# Variants of a nanobody against rhodocoxin

The target was the bacterial protein rhodocoxin: MPQITYIDSDGNKHQVELPLGATIMEGAVQNDIKGIIAECGGSCMCATCHCYIAEDYLDKLPEMEEEEDEMLEGAVAPRTERSRLGCQVRISNALDGLVVEIPQEQ

The starting binder was a nanobody (VHH): EVQLVESGGRLVRTGGSLRLSCAASGDNLRDYLVGWFRQAPGKEREVVAEILVNRTVTWHADFVKGRFTISRDNAKNTVYLQMNSLKPEDTAVYYCAAISEPFGSPPEFHWGQGTQVTVSS

Modelled complex:
Amino acid sequence: MPQITYIDSDGNKHQVELPLGATIMEGAVQNDIKGIIAECGGSCMCATCHCYIAEDYLDKLPEMEEEEDEMLEGAVAPRTERSRLGCQVRISNALDGLVVEIPQEQ
Amino acid sequence: EVQLVESGGRLVRTGGSLRLSCAASGDNLRDYLVGWFRQAPGKEREVVAEILVNRTVTWHADFVKGRFTISRDNAKNTVYLQMNSLKPEDTAVYYCAAISEPFGSPPEFHWGQGTQVTVSS
């Protein structure tokens, strides 16, 4: 199973194994990672699963769809090139070793 | 709904080569994570290789690295597994699966029926 490291909103690291097909958001919720709220339950109707993806993994992610792009403009934390919605990033073995940073803002 | 059909499995000699095909209908694979898996008798199904079709990002398990290559042909809506330097340990039923998570929907695995690969001494 791919191994993912979450850096939670307090800066603490959590190393977890996630199954294929899980999303970053689901992994954070099921492992009680502080800082991800996921109010819309992964429907991408809000930006509360905003996270920062490590730069060396950006080219391994699915292309950002227009709906995700628009939603990220409404995120509370600053949007950067590393920004994705955690509900839109599906875990694959190509992402093994990925580090995901949860924004400090609620 | 995407439907997958594997083909190309057969008997080959040790050291031989074989290409498996996973042809899709009912939907376009470009929006999927697609994997090849295998299951030998009495063993658990294990992942062999993956491709994120729209980015051409691939991954191969260590036990096949350098011997097997996953690839795709978007015009034919098909994913392939090129298998070189085959060993008796590679004998298994090979399955492809498409994993989708449409916007706002739970993930779903779509499996093919499998194709038998047998590698003889």

Residues are numbered sequentially along each chain, not by an antibody scheme. All structures and binding changes here were computed, and none was measured in the lab.

The site spanned helices and loops of the target. In the binder's CDR2, Leu52, Arg55 and Val57 lay along the target stretch from Asp59 to Glu63. Binder Glu50 hydrogen-bonded to target Asn93, and binder Trp59 covered target Asn93 and Ala94. From CDR1, Leu33 rested on target Ser92. From CDR3, Ile99 and Pro107 met target Leu20 and Gly21, respectively, while binder Glu101 sat near target Glu26. Each step was made from the best design so far, called the parent, and compared with it.

1. In terms of predicted binding, L33F+S100V made the binder far inferior to the parent. Binder Leu33 had rested on target Ser92, while binder Ser100 in CDR3 only grazed target Arg90. The variant could not be placed reliably on the target. A phenyl ring may have been too bulky at position 33, or a branched valine may have disturbed CDR3, but the effects could not be separated. Neither swap was kept.

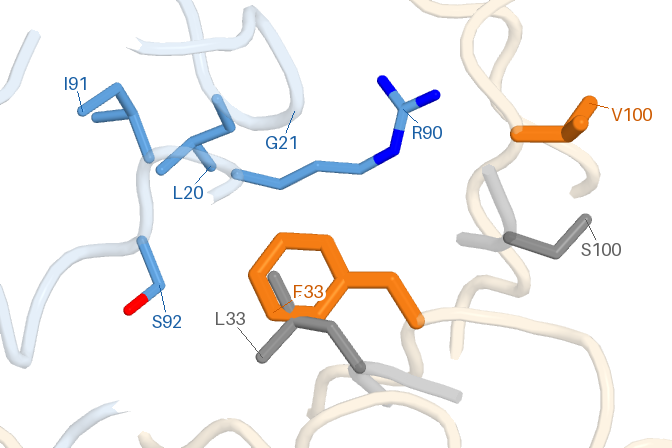
L33F+S100V is shown near target Leu20, Gly21, Arg90 and Ser92, with old side chains in gray, new ones in orange and target residues in blue. The close-ups each come from a single predicted structure, whose polar contacts are dashed; the text counts only contacts that most of the models share.

2. With E101D, binding held steady, per the model. Glu101 in CDR3 had placed its negative charge near target Glu26. The shorter aspartate kept that charge and made only glancing contact with target Gly21, Thr23 and Arg90. Shortening the acid apparently offered little, and the parent stayed.

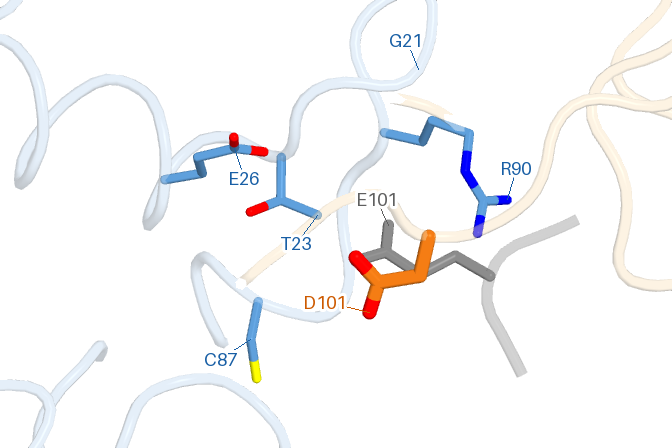
E101D is shown with target Gly21, Thr23, Glu26 and Arg90.

3. When E101F was applied, predicted binding went down. Phenylalanine removed the like charge near target Glu26, but no dependable bound arrangement emerged. A large aromatic ring may have cost more in fit than it saved in repulsion, and the binder kept Glu101.

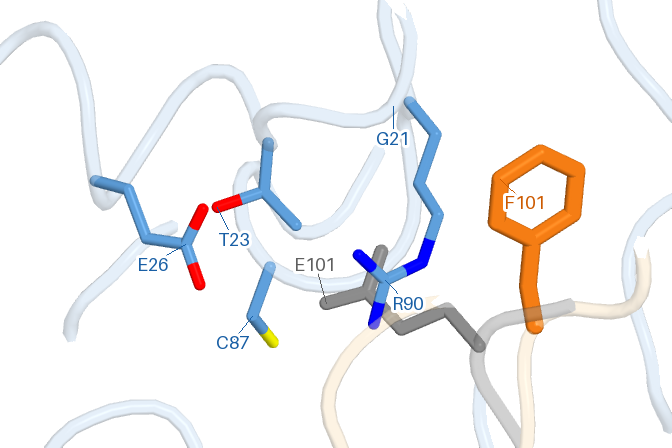
E101F is shown beside target Gly21, Thr23, Glu26 and Arg90.

4. S100D left the binder on par with the parent in expected binding. Serine and aspartate at this CDR3 position both just brushed target Arg90. An acid near an arginine can form a salt bridge, but none appeared here, and the swap was set aside.

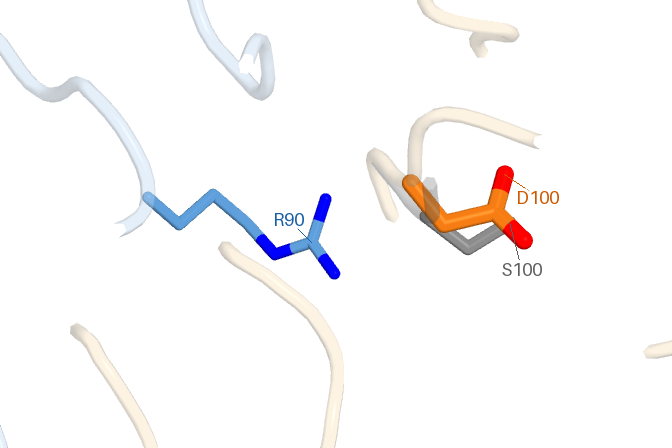
S100D is shown near target Arg90, with the old binder laid onto the new pose.

5. V57Y+F103W was tried, and modelled binding dropped. Binder Val57 had leaned on target Lys60, whereas Phe103 in CDR3 had no lasting contact with the target. Both swaps added bulk, but the variant's placement was too uncertain to show whether either ring got in the way. The parent was retained.

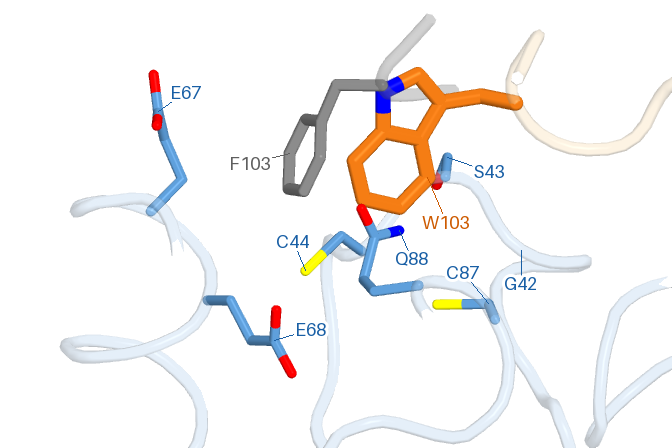
F103W is shown near target Cys44, Glu67, Glu68 and Gln88, with the variant laid onto the earlier design's pose.

6. When P107G was applied, predicted binding went up sharply. Pro107 in CDR3 had sat against target Gly21, while the glycine merely skimmed target Arg90. The gains lay elsewhere: framework Val47 reached target Leu20, and binder Ser100 formed a backbone hydrogen bond with target Arg90. Binder Glu101 also left the like charge of target Glu26 and settled on target Pro62. Proline restricts the backbone and glycine frees it, so the swap probably let CDR3 adopt a better-fitting shape. This variant became the parent.

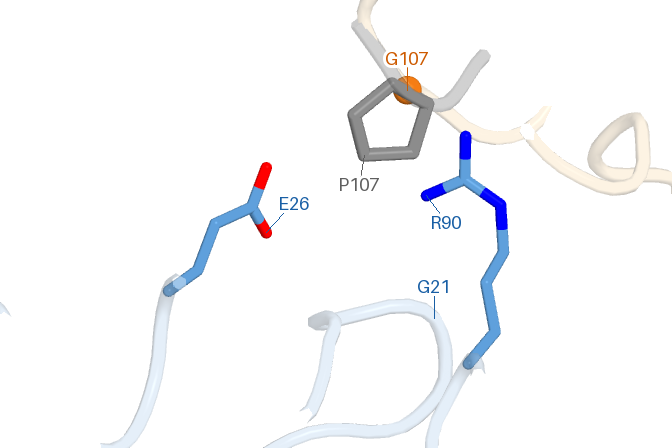
P107G is shown with target Gly21, Glu26 and Arg90.

7. For predicted binding, W59H made the binder far inferior to the parent. Trp59 in CDR2 had spread its indole over target Asn93 and Ala94, and with histidine the model found no convincing complex. The smaller, more polar ring presumably could not cover that helical patch as well. Tryptophan stayed.

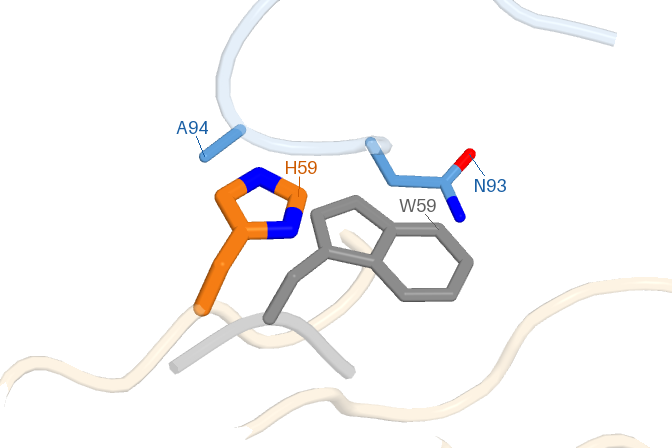
W59H is shown against target Asn93 and Ala94.

8. With E101Y, binding fell, per the model. Binder Glu101 had touched target Pro62, and tyrosine kept that contact while adding target Arg90. Meanwhile binder Ile99 lost its contact with that arginine, and binder Pro102 came away from target Gln88 and Arg90. Together with the phenylalanine result, this suggested that aromatic bulk fitted poorly at position 101. The swap was dropped.

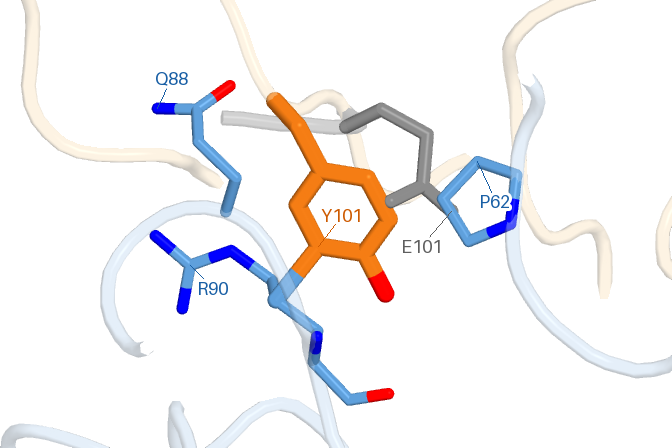
E101Y is shown among target Pro62, Gln88 and Arg90.

9. When N54S+E101V was applied, computed binding went up. In CDR2, Asn54 had grazed target Pro62 and Glu63, and serine grazed only the proline. Binder Val101 lay against target Pro62, as the glutamate had, and also reached target Arg90. A compact nonpolar side chain plausibly suited the proline ring and the arginine's hydrocarbon stem, although neither swap was tested alone. Binder Pro102 again lost its packing with target Gln88 and Arg90, so that loss alone could not explain the tyrosine result. Both swaps were carried forward.

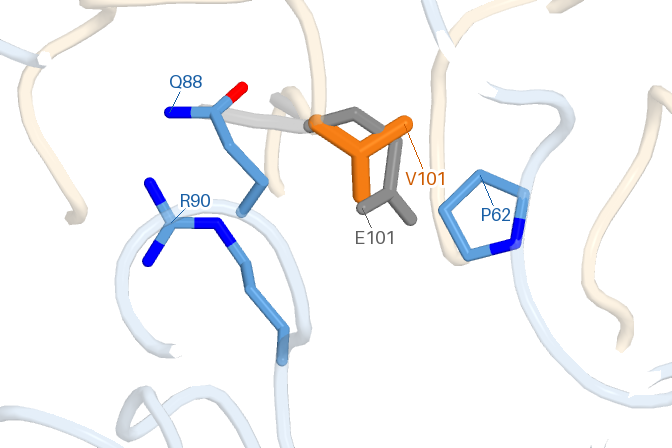
E101V is shown among target Pro62, Gln88 and Arg90.

10. V57D+W59G left the binder far below the parent in expected binding. Binder Asp57 kept the valine's contact with target Lys60 and added a salt bridge, but binder Gly59 scarcely reached target Asn93 and Ala94. Binder Leu33 and Glu50 picked up contacts, while binder Ile99 lost target Gly21. Given the W59H result, removing the indole was the likelier cause, though the aspartate may have contributed. The new salt bridge did not rescue the pair, and both swaps were discarded.

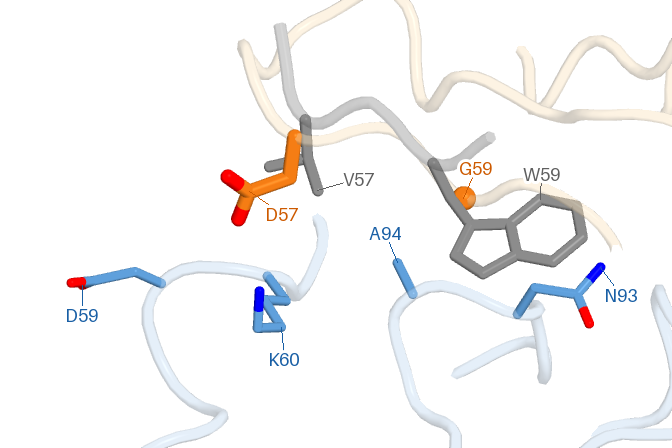
V57D+W59G is shown with target Asp59, Lys60, Asn93 and Ala94.

11. I99Y was tried, and modelled binding dropped steeply. Ile99 in CDR3 had nestled against target Gly21 and Arg90. Tyrosine kept both contacts and added a hydrogen bond to the backbone of target Ile91, so the contacts did not explain the loss. The ring may have strained a space better suited to isoleucine, which was retained.

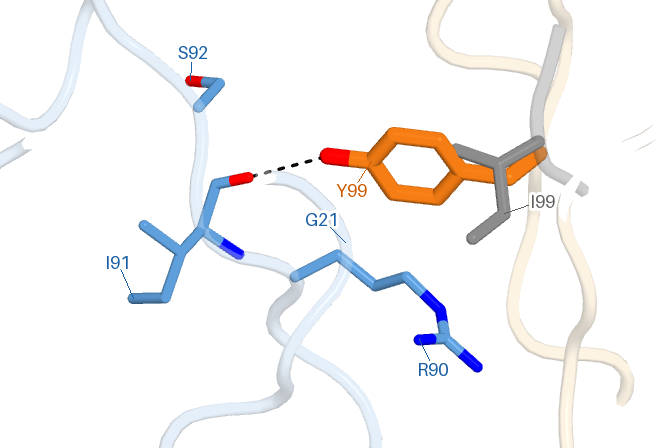
I99Y is shown beside target Gly21, Arg90 and Ile91.

12. When F103H was applied, predicted binding stayed flat. In this parent, binder Phe103 lay across target Cys44, Glu65, Glu67, Glu68 and Gln88. Histidine exchanged that broad contact for a hydrogen bond to target Glu67, and binder Ser105 lost its backbone hydrogen bond with target Arg90. On so acidic a patch, a polar interaction may have made up for the lost packing. The parent was unchanged.

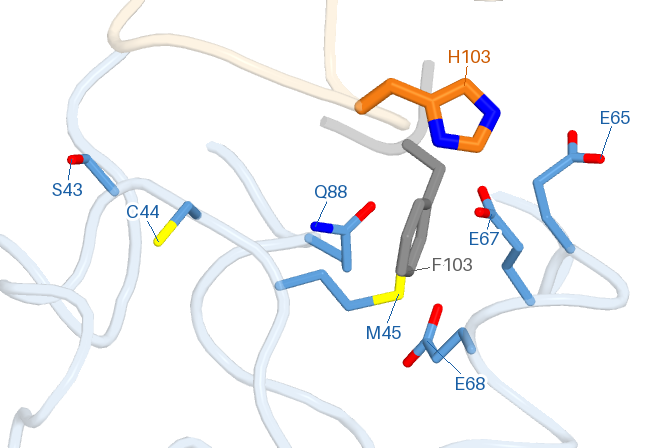
F103H is shown with target Cys44, Glu65, Glu67, Glu68 and Gln88.

13. In terms of computed binding, V57Y+F109M made the binder far inferior to the parent. Binder Tyr57 still met target Lys60 and also reached target Ala94. Phe109 in CDR3 had covered target Leu20 and Gly21, but methionine found no stable contact, and binder Glu50 lost target Leu20 too. Uncovering this nonpolar loop was a plausible cause. However, V57Y had now appeared in two unfavorable pairs and could have shared the blame. Neither swap was kept.

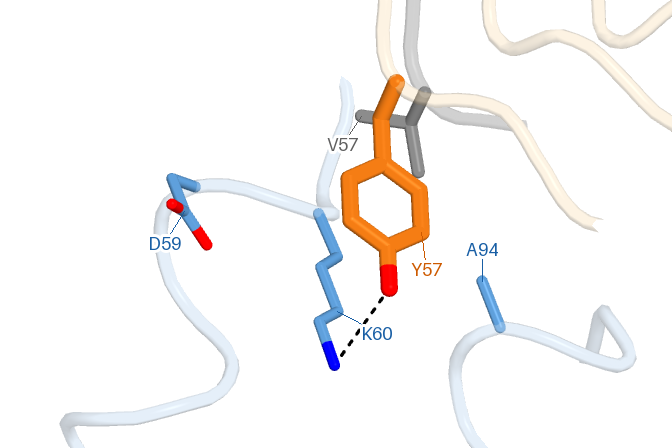
V57Y is shown near target Asp59, Lys60 and Ala94.

14. With G104P, binding held about level, per the model. Gly104 in CDR3 had lightly touched target Ser43, Cys44 and Gln88, whereas proline made no persistent contact. Neighboring binder Phe103 also slipped off target Glu67, Glu68 and Gln88, which suggested that this packing contributed little. The swap was not adopted.

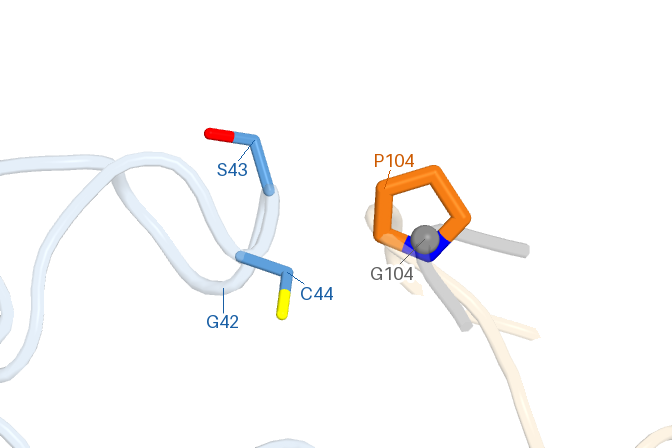
G104P is shown with target Gly42, Ser43 and Cys44.

15. When S100A was applied, expected binding stayed flat. Binder Ala100 preserved the serine's hydrogen bond with target Arg90, which ran through the backbone and needed no hydroxyl. Binder Pro102 gained contact with target Cys87, Gln88 and Arg90 without evident benefit. The parent kept its serine.

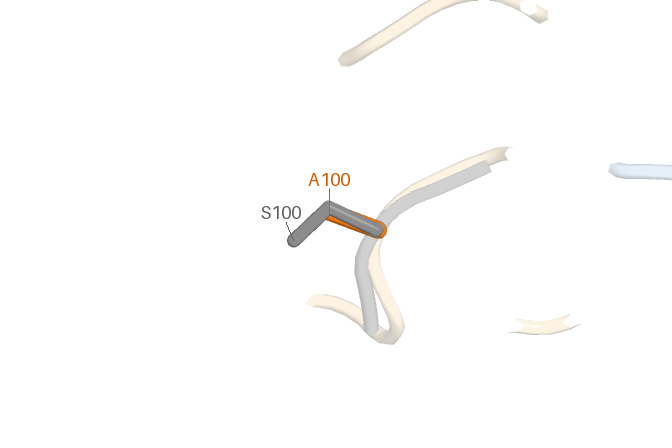
S100A is shown with no target residue close enough to be drawn.

16. F103S left the binder on par with the parent in predicted binding. The ring's packing across the acidic patch gave way to a backbone hydrogen bond with target Gln88 and a hydrogen bond to target Arg90. Binder Pro102 also settled against target Gln88. As with histidine, polar contacts seemed able to stand in for the phenyl ring, but the swap was not carried forward.

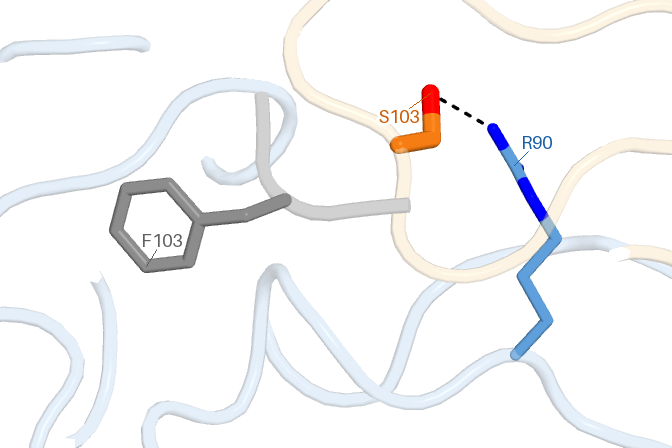
F103S is shown near target Arg90, with the old binder laid onto the new pose.

17. P102R was tried, and modelled binding rose. Pro102 in CDR3 had only brushed target Gln88, and arginine was similarly loose against target Glu65 and Gln88. Next to it, binder Phe103 gained a backbone hydrogen bond with target Glu65 and contact with target Met71, while binder Gly104 gained a backbone hydrogen bond with target Gln88. Binder Asp31 no longer sat near the like charge of target Glu65, although binder Ser100 lost its bond with target Arg90. Releasing the proline may have reshaped the loop, and a positive charge may have suited the acidic surroundings. The swap was kept.

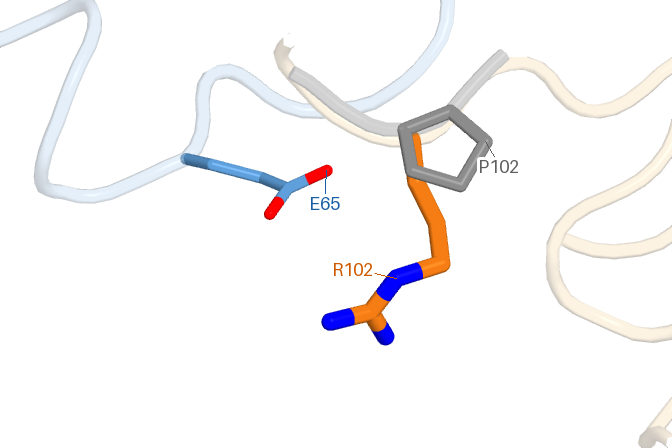
P102R is shown beside target Glu65.

The best design overall carried N54S+E101V+P102R+P107G. It had a confidently modelled interface and ranked far above the start in predicted binding.

Its sequence was: EVQLVESGGRLVRTGGSLRLSCAASGDNLRDYLVGWFRQAPGKEREVVAEILVSRTVTWHADFVKGRFTISRDNAKNTVYLQMNSLKPEDTAVYYCAAISVRFGSPGEFHWGQGTQVTVSS

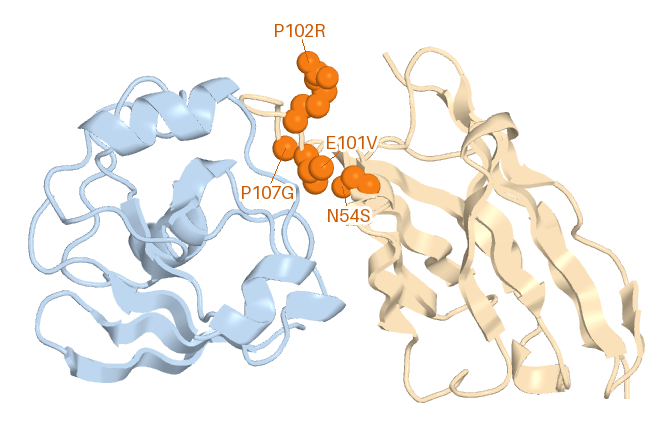
The whole final complex is shown with the target in pale blue, the binder in pale orange and the side chains that differ from the start as orange spheres.

The predictions favored a binder that kept the target's Asn93–Ala94 patch and Leu20–Gly21 loop covered. The clearest needs, each backed by a single swap, were a broad tryptophan at binder position 59 and an aliphatic isoleucine at 99. Binder Phe109 joined framework Phe37 and Val47 around target Leu20, while binder Leu33 and Val57 met target Ser92 and Lys60. Positions 33, 57 and 109 were changed only in pairs, so the case for preserving them was less direct. Binder Glu50, Leu52 and Arg55 supplied hydrogen bonds or packing but were never varied.

In CDR3, the predictions favored glycine at 107 and arginine at 102 over proline, with the best design hydrogen-bonding through its backbone to target Glu65, Gln88 and Arg90. They also favored a compact valine at 101, at least alongside Ser54 in CDR2. Binder positions 100, 103 and 104 tolerated the single swaps tried without gaining from them. The changes to avoid were a smaller side chain at 59 and aromatic bulk at 99 or 101, even when the variant displayed a new hydrogen bond or salt bridge.